Interviewer: The target is the cell filamentation protein Fic from Corynebacterium: MTPEQLLLVAREFCAQHKVTVTNFGALVAAASLSTAKMEGIAIHGNRVQAARAMRDLLVAYPALNAHNDAFATVCARVYMEIEDRLSLR

The starting binder is a nanobody, numbered sequentially along its chain: QVQLVESGGGLVQAGGSLRLSCAASGLTSIIFRLGWFRQAPGKEREFVAAITYSGRTYYADSVKGRFTISRDNSKNTQYLQMNSLKPEDTAVYYCAARSLVTGYGVDEADYWGQGTQVTVSS

Computed backbone of the complex, before any changes:
Amino acid sequence: MTPEQLLLVAREFCAQHKVTVTNFGALVAAASLSTAKMEGIAIHGNRVQAARAMRDLLVAYPALNAHNDAFATVCARVYMEIEDRLSLR
Amino acid sequence: QVQLVESGGGLVQAGGSLRLSCAASGLTSIIFRLGWFRQAPGKEREFVAAITYSGRTYYADSVKGRFTISRDNSKNTQYLQMNSLKPEDTAVYYCAARSLVTGYGVDEADYWGQGTQVTVSS
Repeated sequence: MTPEQLLLVAREFCAQHKVTVTNFGALVAAASLSTAKMEGIAIHGNRVQAARAMRDLLVAYPALNAHNDAFATVCARVYMEIEDRLSLR
Repeated sequence: QVQLVESGGGLVQAGGSLRLSCAASGLTSIIFRLGWFRQAPGKEREFVAAITYSGRTYYADSVKGRFTISRDNSKNTQYLQMNSLKPEDTAVYYCAARSLVTGYGVDEADYWGQGTQVTVSS
């Protein structure tokens, strides 16, 4: 997930919950964590581990002025849907 | 403002094909699952198909193998290719969108189009 994609999620969440982004660095960090690699090797074993890591980061390092636990859950939900591979039918 | 506009409905003979289109506006495509529902006269609205941003697809058992859903994220548009049509496919077909901010249900929707009539004659 890119920082730009995560910002789109944040904008929709903020509109629905009447909150604001107060820390854009948290969005960049969470998005970067979701695709993080060390020595060319992904640091997460699977999509679920990456989604959980991103959620936990956003709980610990809030991006919004309120509702960050709910926002972190939504971000993980969106991550799971967009990082799912296309079905070959 | 979210708006969903269907097109492509009409009259077709059994065994024929139709392609429905739905143009969406006011959506941030990454957070919306798109889909189709249908309602025949005197029946409840039923799920037909859904597609995720990444292209994962879901179908009702009654249409599997005959209908194909697709989406073009750059145009914020989805399509339903309906092949081997049967008289029982006759219904009003609704374009639908589900916000992932509210939940994950494949058979649920937050936004609806006005519908397009599909009639399959014997």

Where do they meet?

Designer: On the target's helical residues from Gln5 to Gln16 and Val74 to Ile82, and the loop from Asp84 to Leu86. All structures and changes in binding here are computed, not measured. Each trial is compared with the template, the best design so far.

Interviewer: What does the binder mutation Tyr104 to Gly do, in CDR3?

Designer: Predicted affinity holds about level, so the template stays. Tyrosine packs against the target's Arg77 and hydrogen-bonds to its backbone, while glycine makes no lasting contact. Those interactions seem dispensable here.

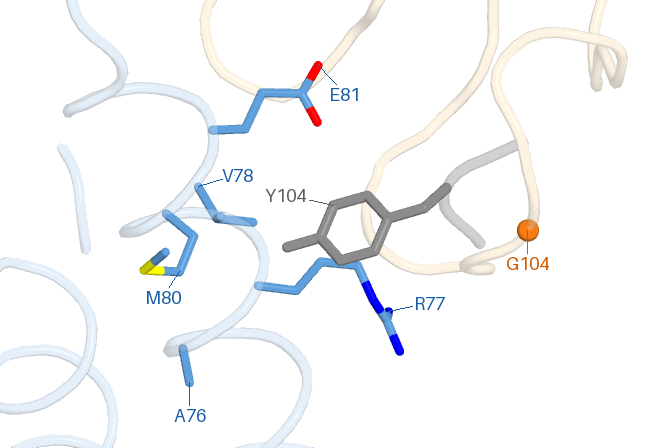
Tyr104 to Gly near the target's Arg77, with the old side chain gray, the new one orange and target residues blue. The close-ups each come from a single predicted structure, whose polar contacts are dashed; the text counts only contacts that most of the models share.

Interviewer: And Ile30 to Phe in CDR1, with Ser99 to Asn in CDR3?

Designer: Predicted affinity increases, and both enter the template. Isoleucine touches the target's Gln5 and Ile82; the larger ring also reaches hydrophobic Leu8, Val9 and Val78. Ser99 only grazes the target's Gln16, whereas asparagine hydrogen-bonds to Glu12. Either mutation could offset the drawbacks: the binder's Thr28 and Ile31 lose packing, and its Arg56 nears the target's like-charged Arg47.

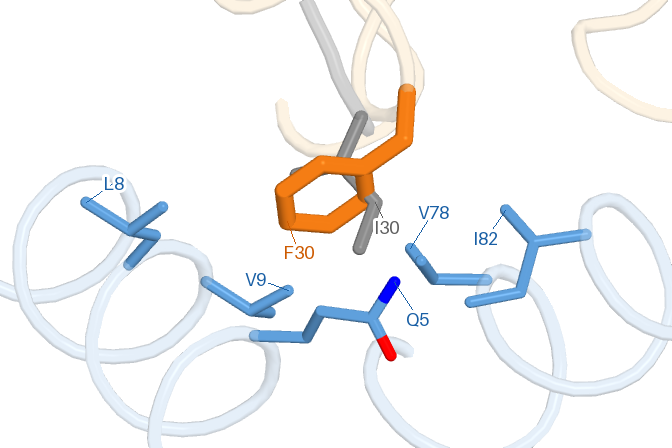
Ile30 to Phe among the target's Gln5, Leu8, Val9, Val78 and Ile82.

Interviewer: What about Ser29 to Pro in CDR1?

Designer: Predicted affinity barely moves, and serine stays. Neither residue holds a contact with the target, though the binder's Ile31 regains packing on Val9 and Glu12.

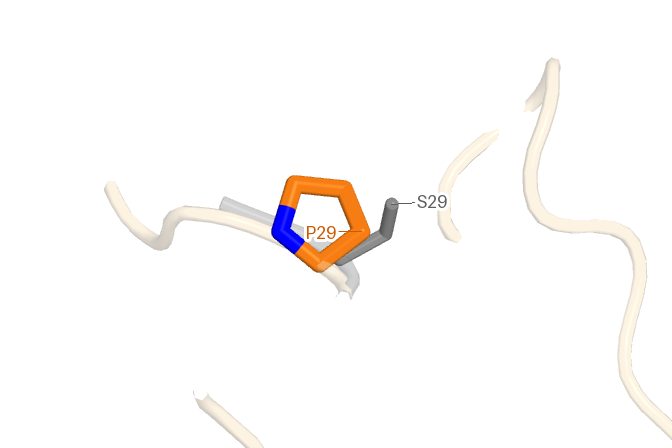
Ser29 to Pro, with no target residue close enough to draw.

Interviewer: Thr52 to Ser, in CDR2?

Designer: Predicted affinity is about the same, so threonine remains. Both pack against the target's Glu81, suggesting the extra methyl group adds little.

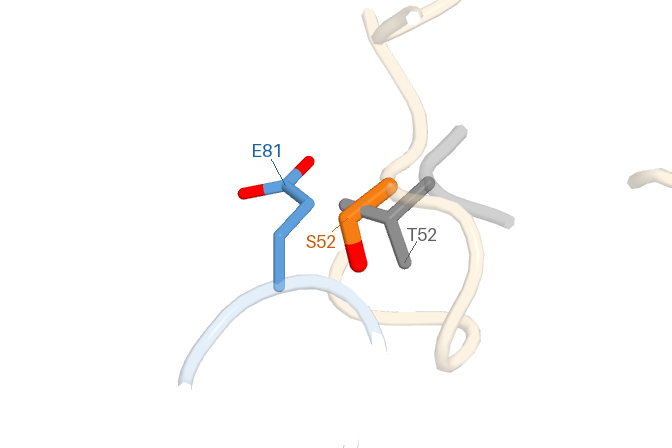
Thr52 to Ser beside the target's Glu81.

Interviewer: How does Thr28 to Met fare with Arg33 to Tyr, both in CDR1?

Designer: Predicted affinity decreases sharply, and no reliable pose emerges. In the template, Thr28 just brushes the target's Leu8, while Arg33 forms a salt bridge with Glu81. Neutral tyrosine cannot pair charges that way, a likely cause, though methionine may contribute.

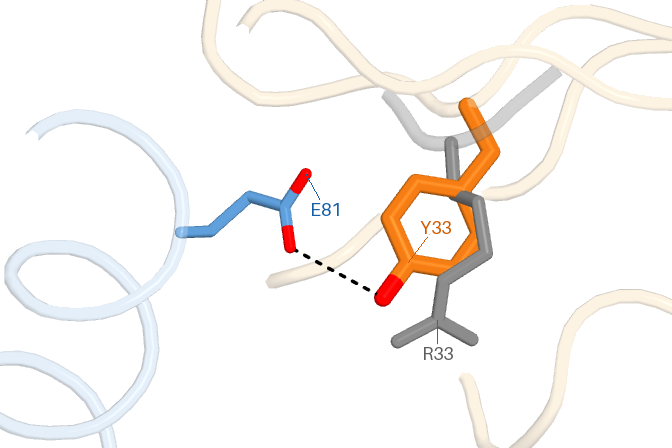
Arg33 to Tyr beside the target's Glu81.

Interviewer: Ile31 to Leu in CDR1, together with Tyr104 to Phe?

Designer: This pair increases predicted affinity and is carried forward. Ile31 skims the target's Leu8, Val9 and Glu12, whereas leucine settles against Val9, a suitably nonpolar partner. Phe104 keeps tyrosine's packing on Arg77 without the hydroxyl. The trial cannot divide the credit.

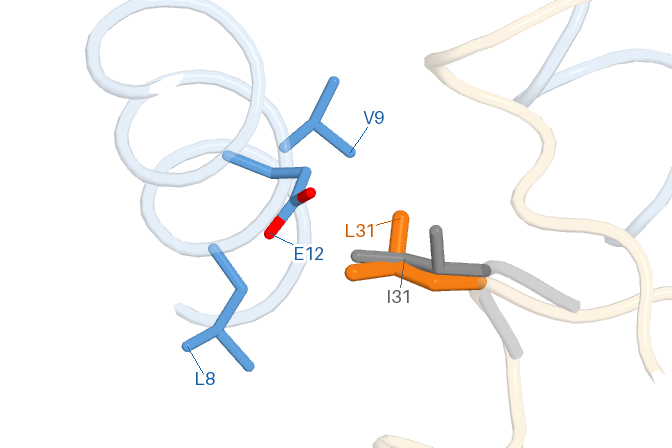
Ile31 to Leu near the target's Leu8, Val9 and Glu12.

Interviewer: What happens with Tyr53 to Asp in CDR2 and Thr102 to Val in CDR3?

Designer: Predicted affinity decreases, so neither is kept. Aspartate gives up tyrosine's packing on the target's Ile82. Valine lacks threonine's hydroxyl and trades a hydrogen bond to Gln16 for a faint touch. The binder's Thr52 also leaves Glu81. Any of these losses could matter.

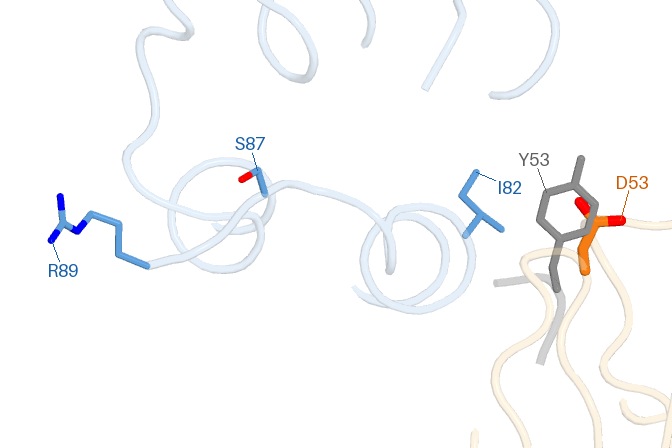
Tyr53 to Asp near the target's Ile82, Ser87 and Arg89.

Interviewer: And Phe30 to His, with Leu100 to Pro in CDR3?

Designer: There is a large decrease in predicted affinity, and the variant cannot be placed with confidence. Phe30 covers a mostly hydrophobic target patch that may suit polar histidine poorly. Leu100 packs on the target's Glu81, and proline could remove that contact or distort the loop.

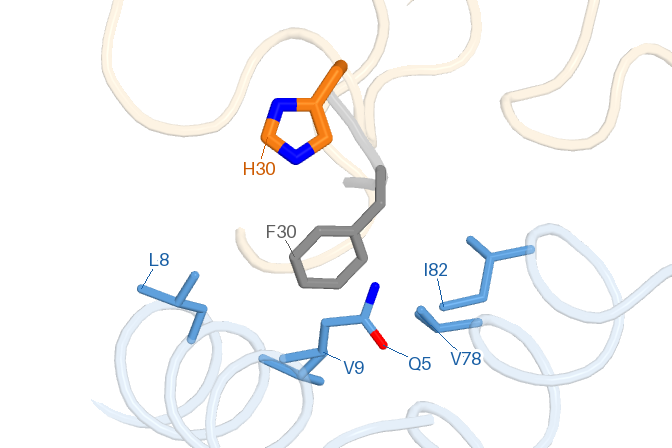
Phe30 to His, laid onto the template's pose, near the target's Gln5, Leu8, Val9, Val78 and Ile82.

Interviewer: Ser54 to Gln, in CDR2?

Designer: Predicted affinity increases, and glutamine joins the template. Serine hydrogen-bonds to the target's Glu81 backbone and packs on Ile82 and Asp84. The longer glutamine bonds to the Ile82 backbone instead and packs on Asp84 and Arg85, while the binder's Arg56 gains Leu86. This fuller hold on the target's loop seems to outweigh Phe30 losing Val78 and Tyr53 losing Ile82.

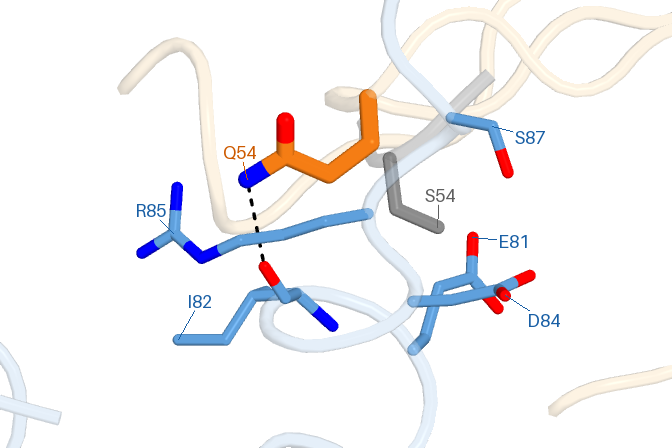
Ser54 to Gln beside the target's Glu81, Ile82, Asp84 and Arg85.

Interviewer: What about Gln54 to Asp with Leu100 to Lys?

Designer: Predicted affinity decreases steeply, leaving no trustworthy pose. Aspartate cannot donate glutamine's hydrogen bond, and it would put negative charge near the target's Asp84. Lysine might seem a partner for Glu81, but replaces leucine's hydrophobic packing with a charge. Either could be responsible.

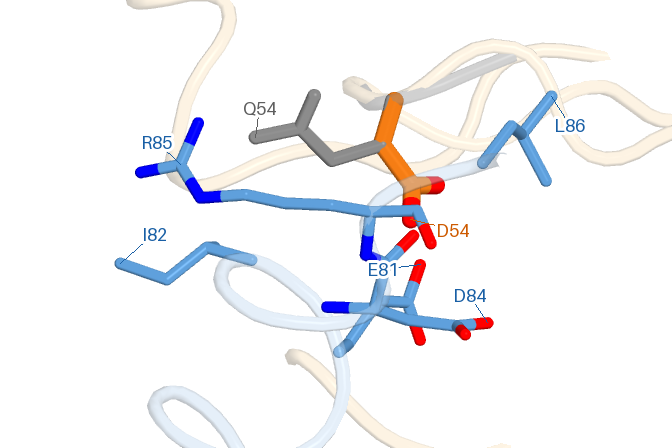
Gln54 to Asp, laid onto the template's pose, near the target's Ile82, Asp84 and Arg85.

Interviewer: Arg56 to Lys in CDR2, with Leu100 to Phe?

Designer: The pair greatly decreases predicted affinity, and the pose is uncertain. Arg56 forms a salt bridge with the target's Asp84 and packs on Leu86; lysine keeps the charge but not the broad, flat tip. Phenylalanine may be too bulky for leucine's place against Glu81.

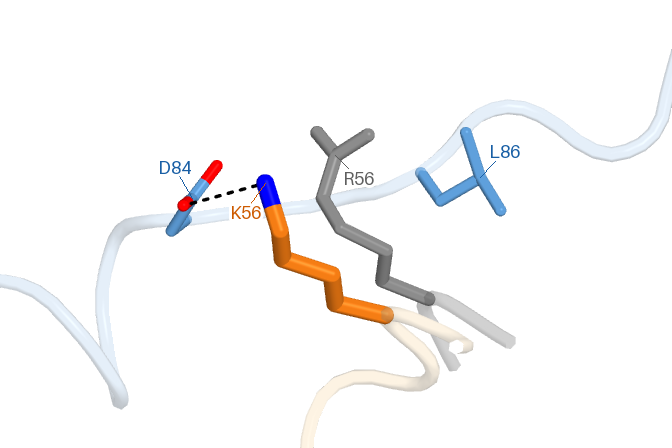
Arg56 to Lys near the target's Asp84 and Leu86.

Interviewer: And Leu100 to Phe with Thr102 to His?

Designer: Here too, predicted affinity decreases greatly. Yet Phe100 still packs on the target's Glu81, and His102 keeps the hydrogen bond to Gln16 and adds packing. Elsewhere, Gln54 gains packing on Ile82, Thr52 loses Glu81 and Arg56 loses Leu86. These shifts hardly explain the size of the drop. Phe100 is common to both trials, which makes it a suspect without isolating it.

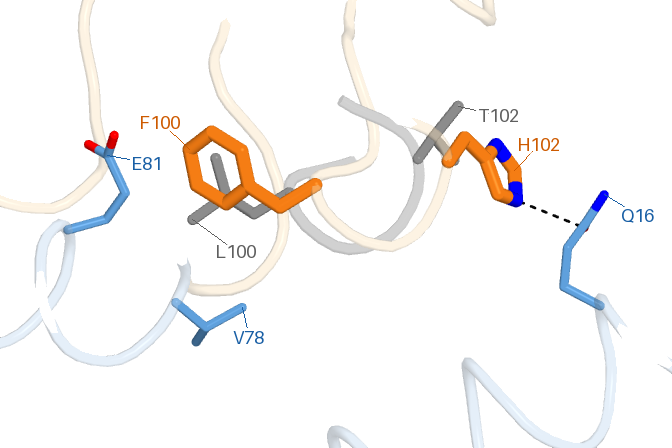
Leu100 to Phe and Thr102 to His near the target's Gln16, Val78 and Glu81.

Interviewer: What does Leu31 back to Ile do alone?

Designer: It brings a large decrease in predicted affinity. Packing moves from the target's Val9 to Glu12, while Arg56 loses Leu86 and Gln54 gains packing on Ile82. The side chains are isomers, so leucine's shape seems to matter in this template, though the contacts explain the size poorly.

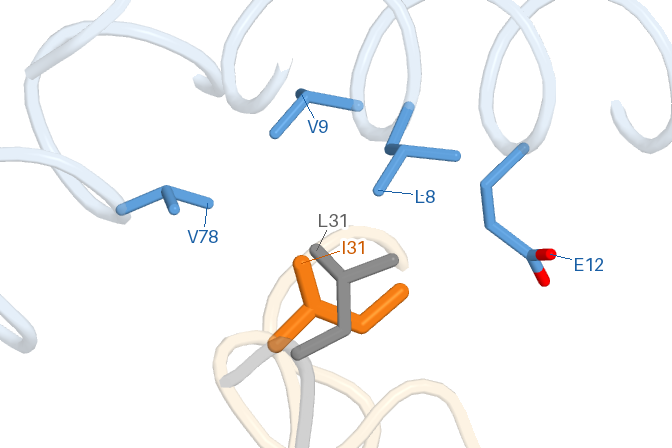
Leu31 to Ile near the target's Leu8, Val9 and Glu12.

Interviewer: Phe30 to Trp, with Leu31 to Val?

Designer: Predicted affinity decreases sharply, without a dependable pose. Tryptophan may overfill phenylalanine's place on the target's patch. Valine, shorter than leucine and branched near the backbone like isoleucine, may miss Val9.

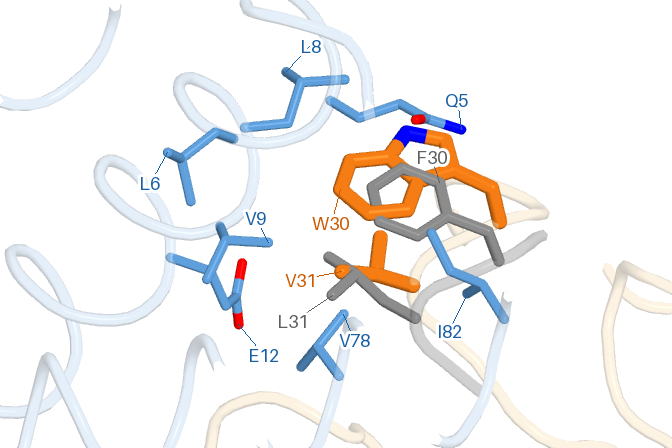
Phe30 to Trp and Leu31 to Val near the target's Gln5, Leu8, Val9, Glu12 and Ile82.

Interviewer: How about Leu100 to Ile with Phe104 to Ile?

Designer: Predicted affinity is essentially unchanged, and the template stands. Ile100 keeps the target's Glu81, adds Val78 and makes a backbone hydrogen bond to Arg77. Ile104 keeps Arg77 but loses Val78. The binder's Tyr53 regains Ile82, and Val101 swaps Val74 for Val9 and bonds to Arg77, but Thr102 loses its bond to Gln16. Gains and losses appear to cancel.

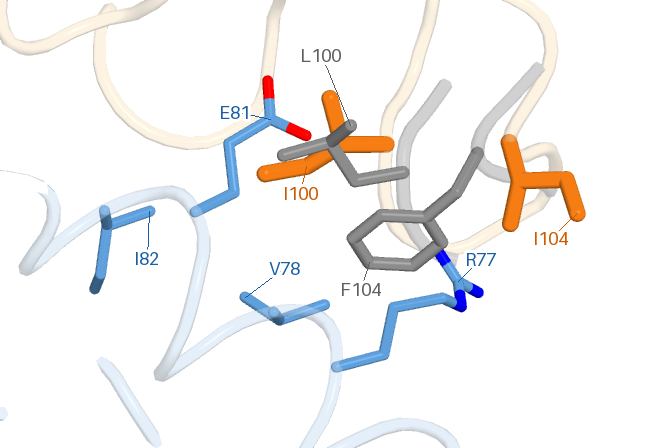
Leu100 to Ile and Phe104 to Ile near the target's Arg77, Val78 and Glu81.

Interviewer: And Phe30 back to Ile?

Designer: Predicted affinity decreases. Isoleucine retains the target's Gln5 and Ile82 but gives up Leu8 and Val9. Leu31 picks up Leu8 and Glu12, and Gln54 packs on Ile82, apparently without compensating. This single mutation shows that the predictions prefer the ring here.

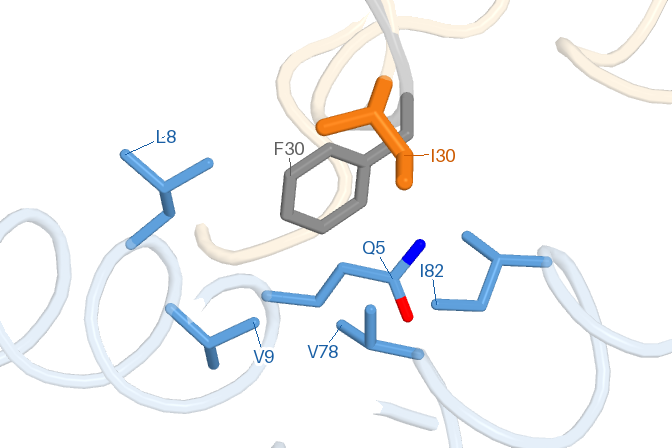
Phe30 to Ile among the target's Gln5, Leu8, Val9, Val78 and Ile82.

Interviewer: Which design is best overall?

Designer: The template carrying Ile30 to Phe, Ile31 to Leu, Ser54 to Gln, Ser99 to Asn and Tyr104 to Phe. Its predicted affinity is far above the start's, and its modelled interface is confident.

Its sequence is: QVQLVESGGGLVQAGGSLRLSCAASGLTSFLFRLGWFRQAPGKEREFVAAITYQGRTYYADSVKGRFTISRDNSKNTQYLQMNSLKPEDTAVYYCAARNLVTGFGVDEADYWGQGTQVTVSS

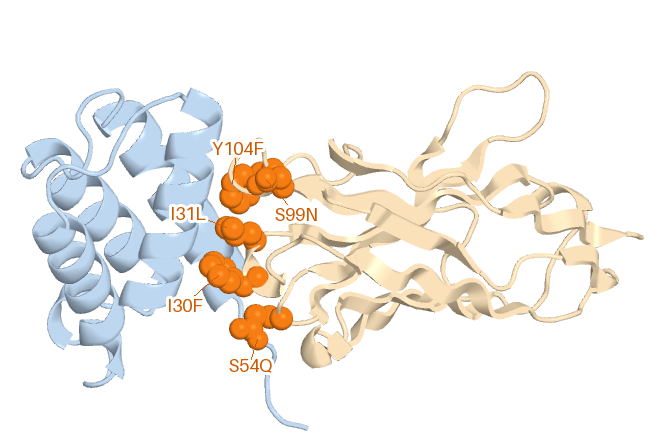
The final complex, with the target pale blue, the binder pale orange and side chains that differ from the start as orange spheres.

Interviewer: What does this target want from a binder?

Designer: The predictions favor phenylalanine at binder position 30 and leucine at 31, covering the target's patch around Leu8, Val9 and Ile82, and glutamine at 54, reaching the Ile82 backbone and the adjoining loop. Single mutations support all three.

With less direct support, they favor Arg33 and Arg56 opposite the target's Glu81 and Asp84, leucine or isoleucine at 100, and hydrogen bonds from Asn99 and Thr102 to the target's Glu12 and Gln16. Val101, never varied, packs against the target's Phe13 and Val74. Positions 29, 52 and 104 tolerate the substitutions tried.

Avoid isoleucine at 30 or 31 in this template. Be wary of histidine or tryptophan at 30, valine at 31, aspartate at 53 or 54, replacing either arginine, and proline, lysine or phenylalanine at 100, although each of these appears only alongside another mutation.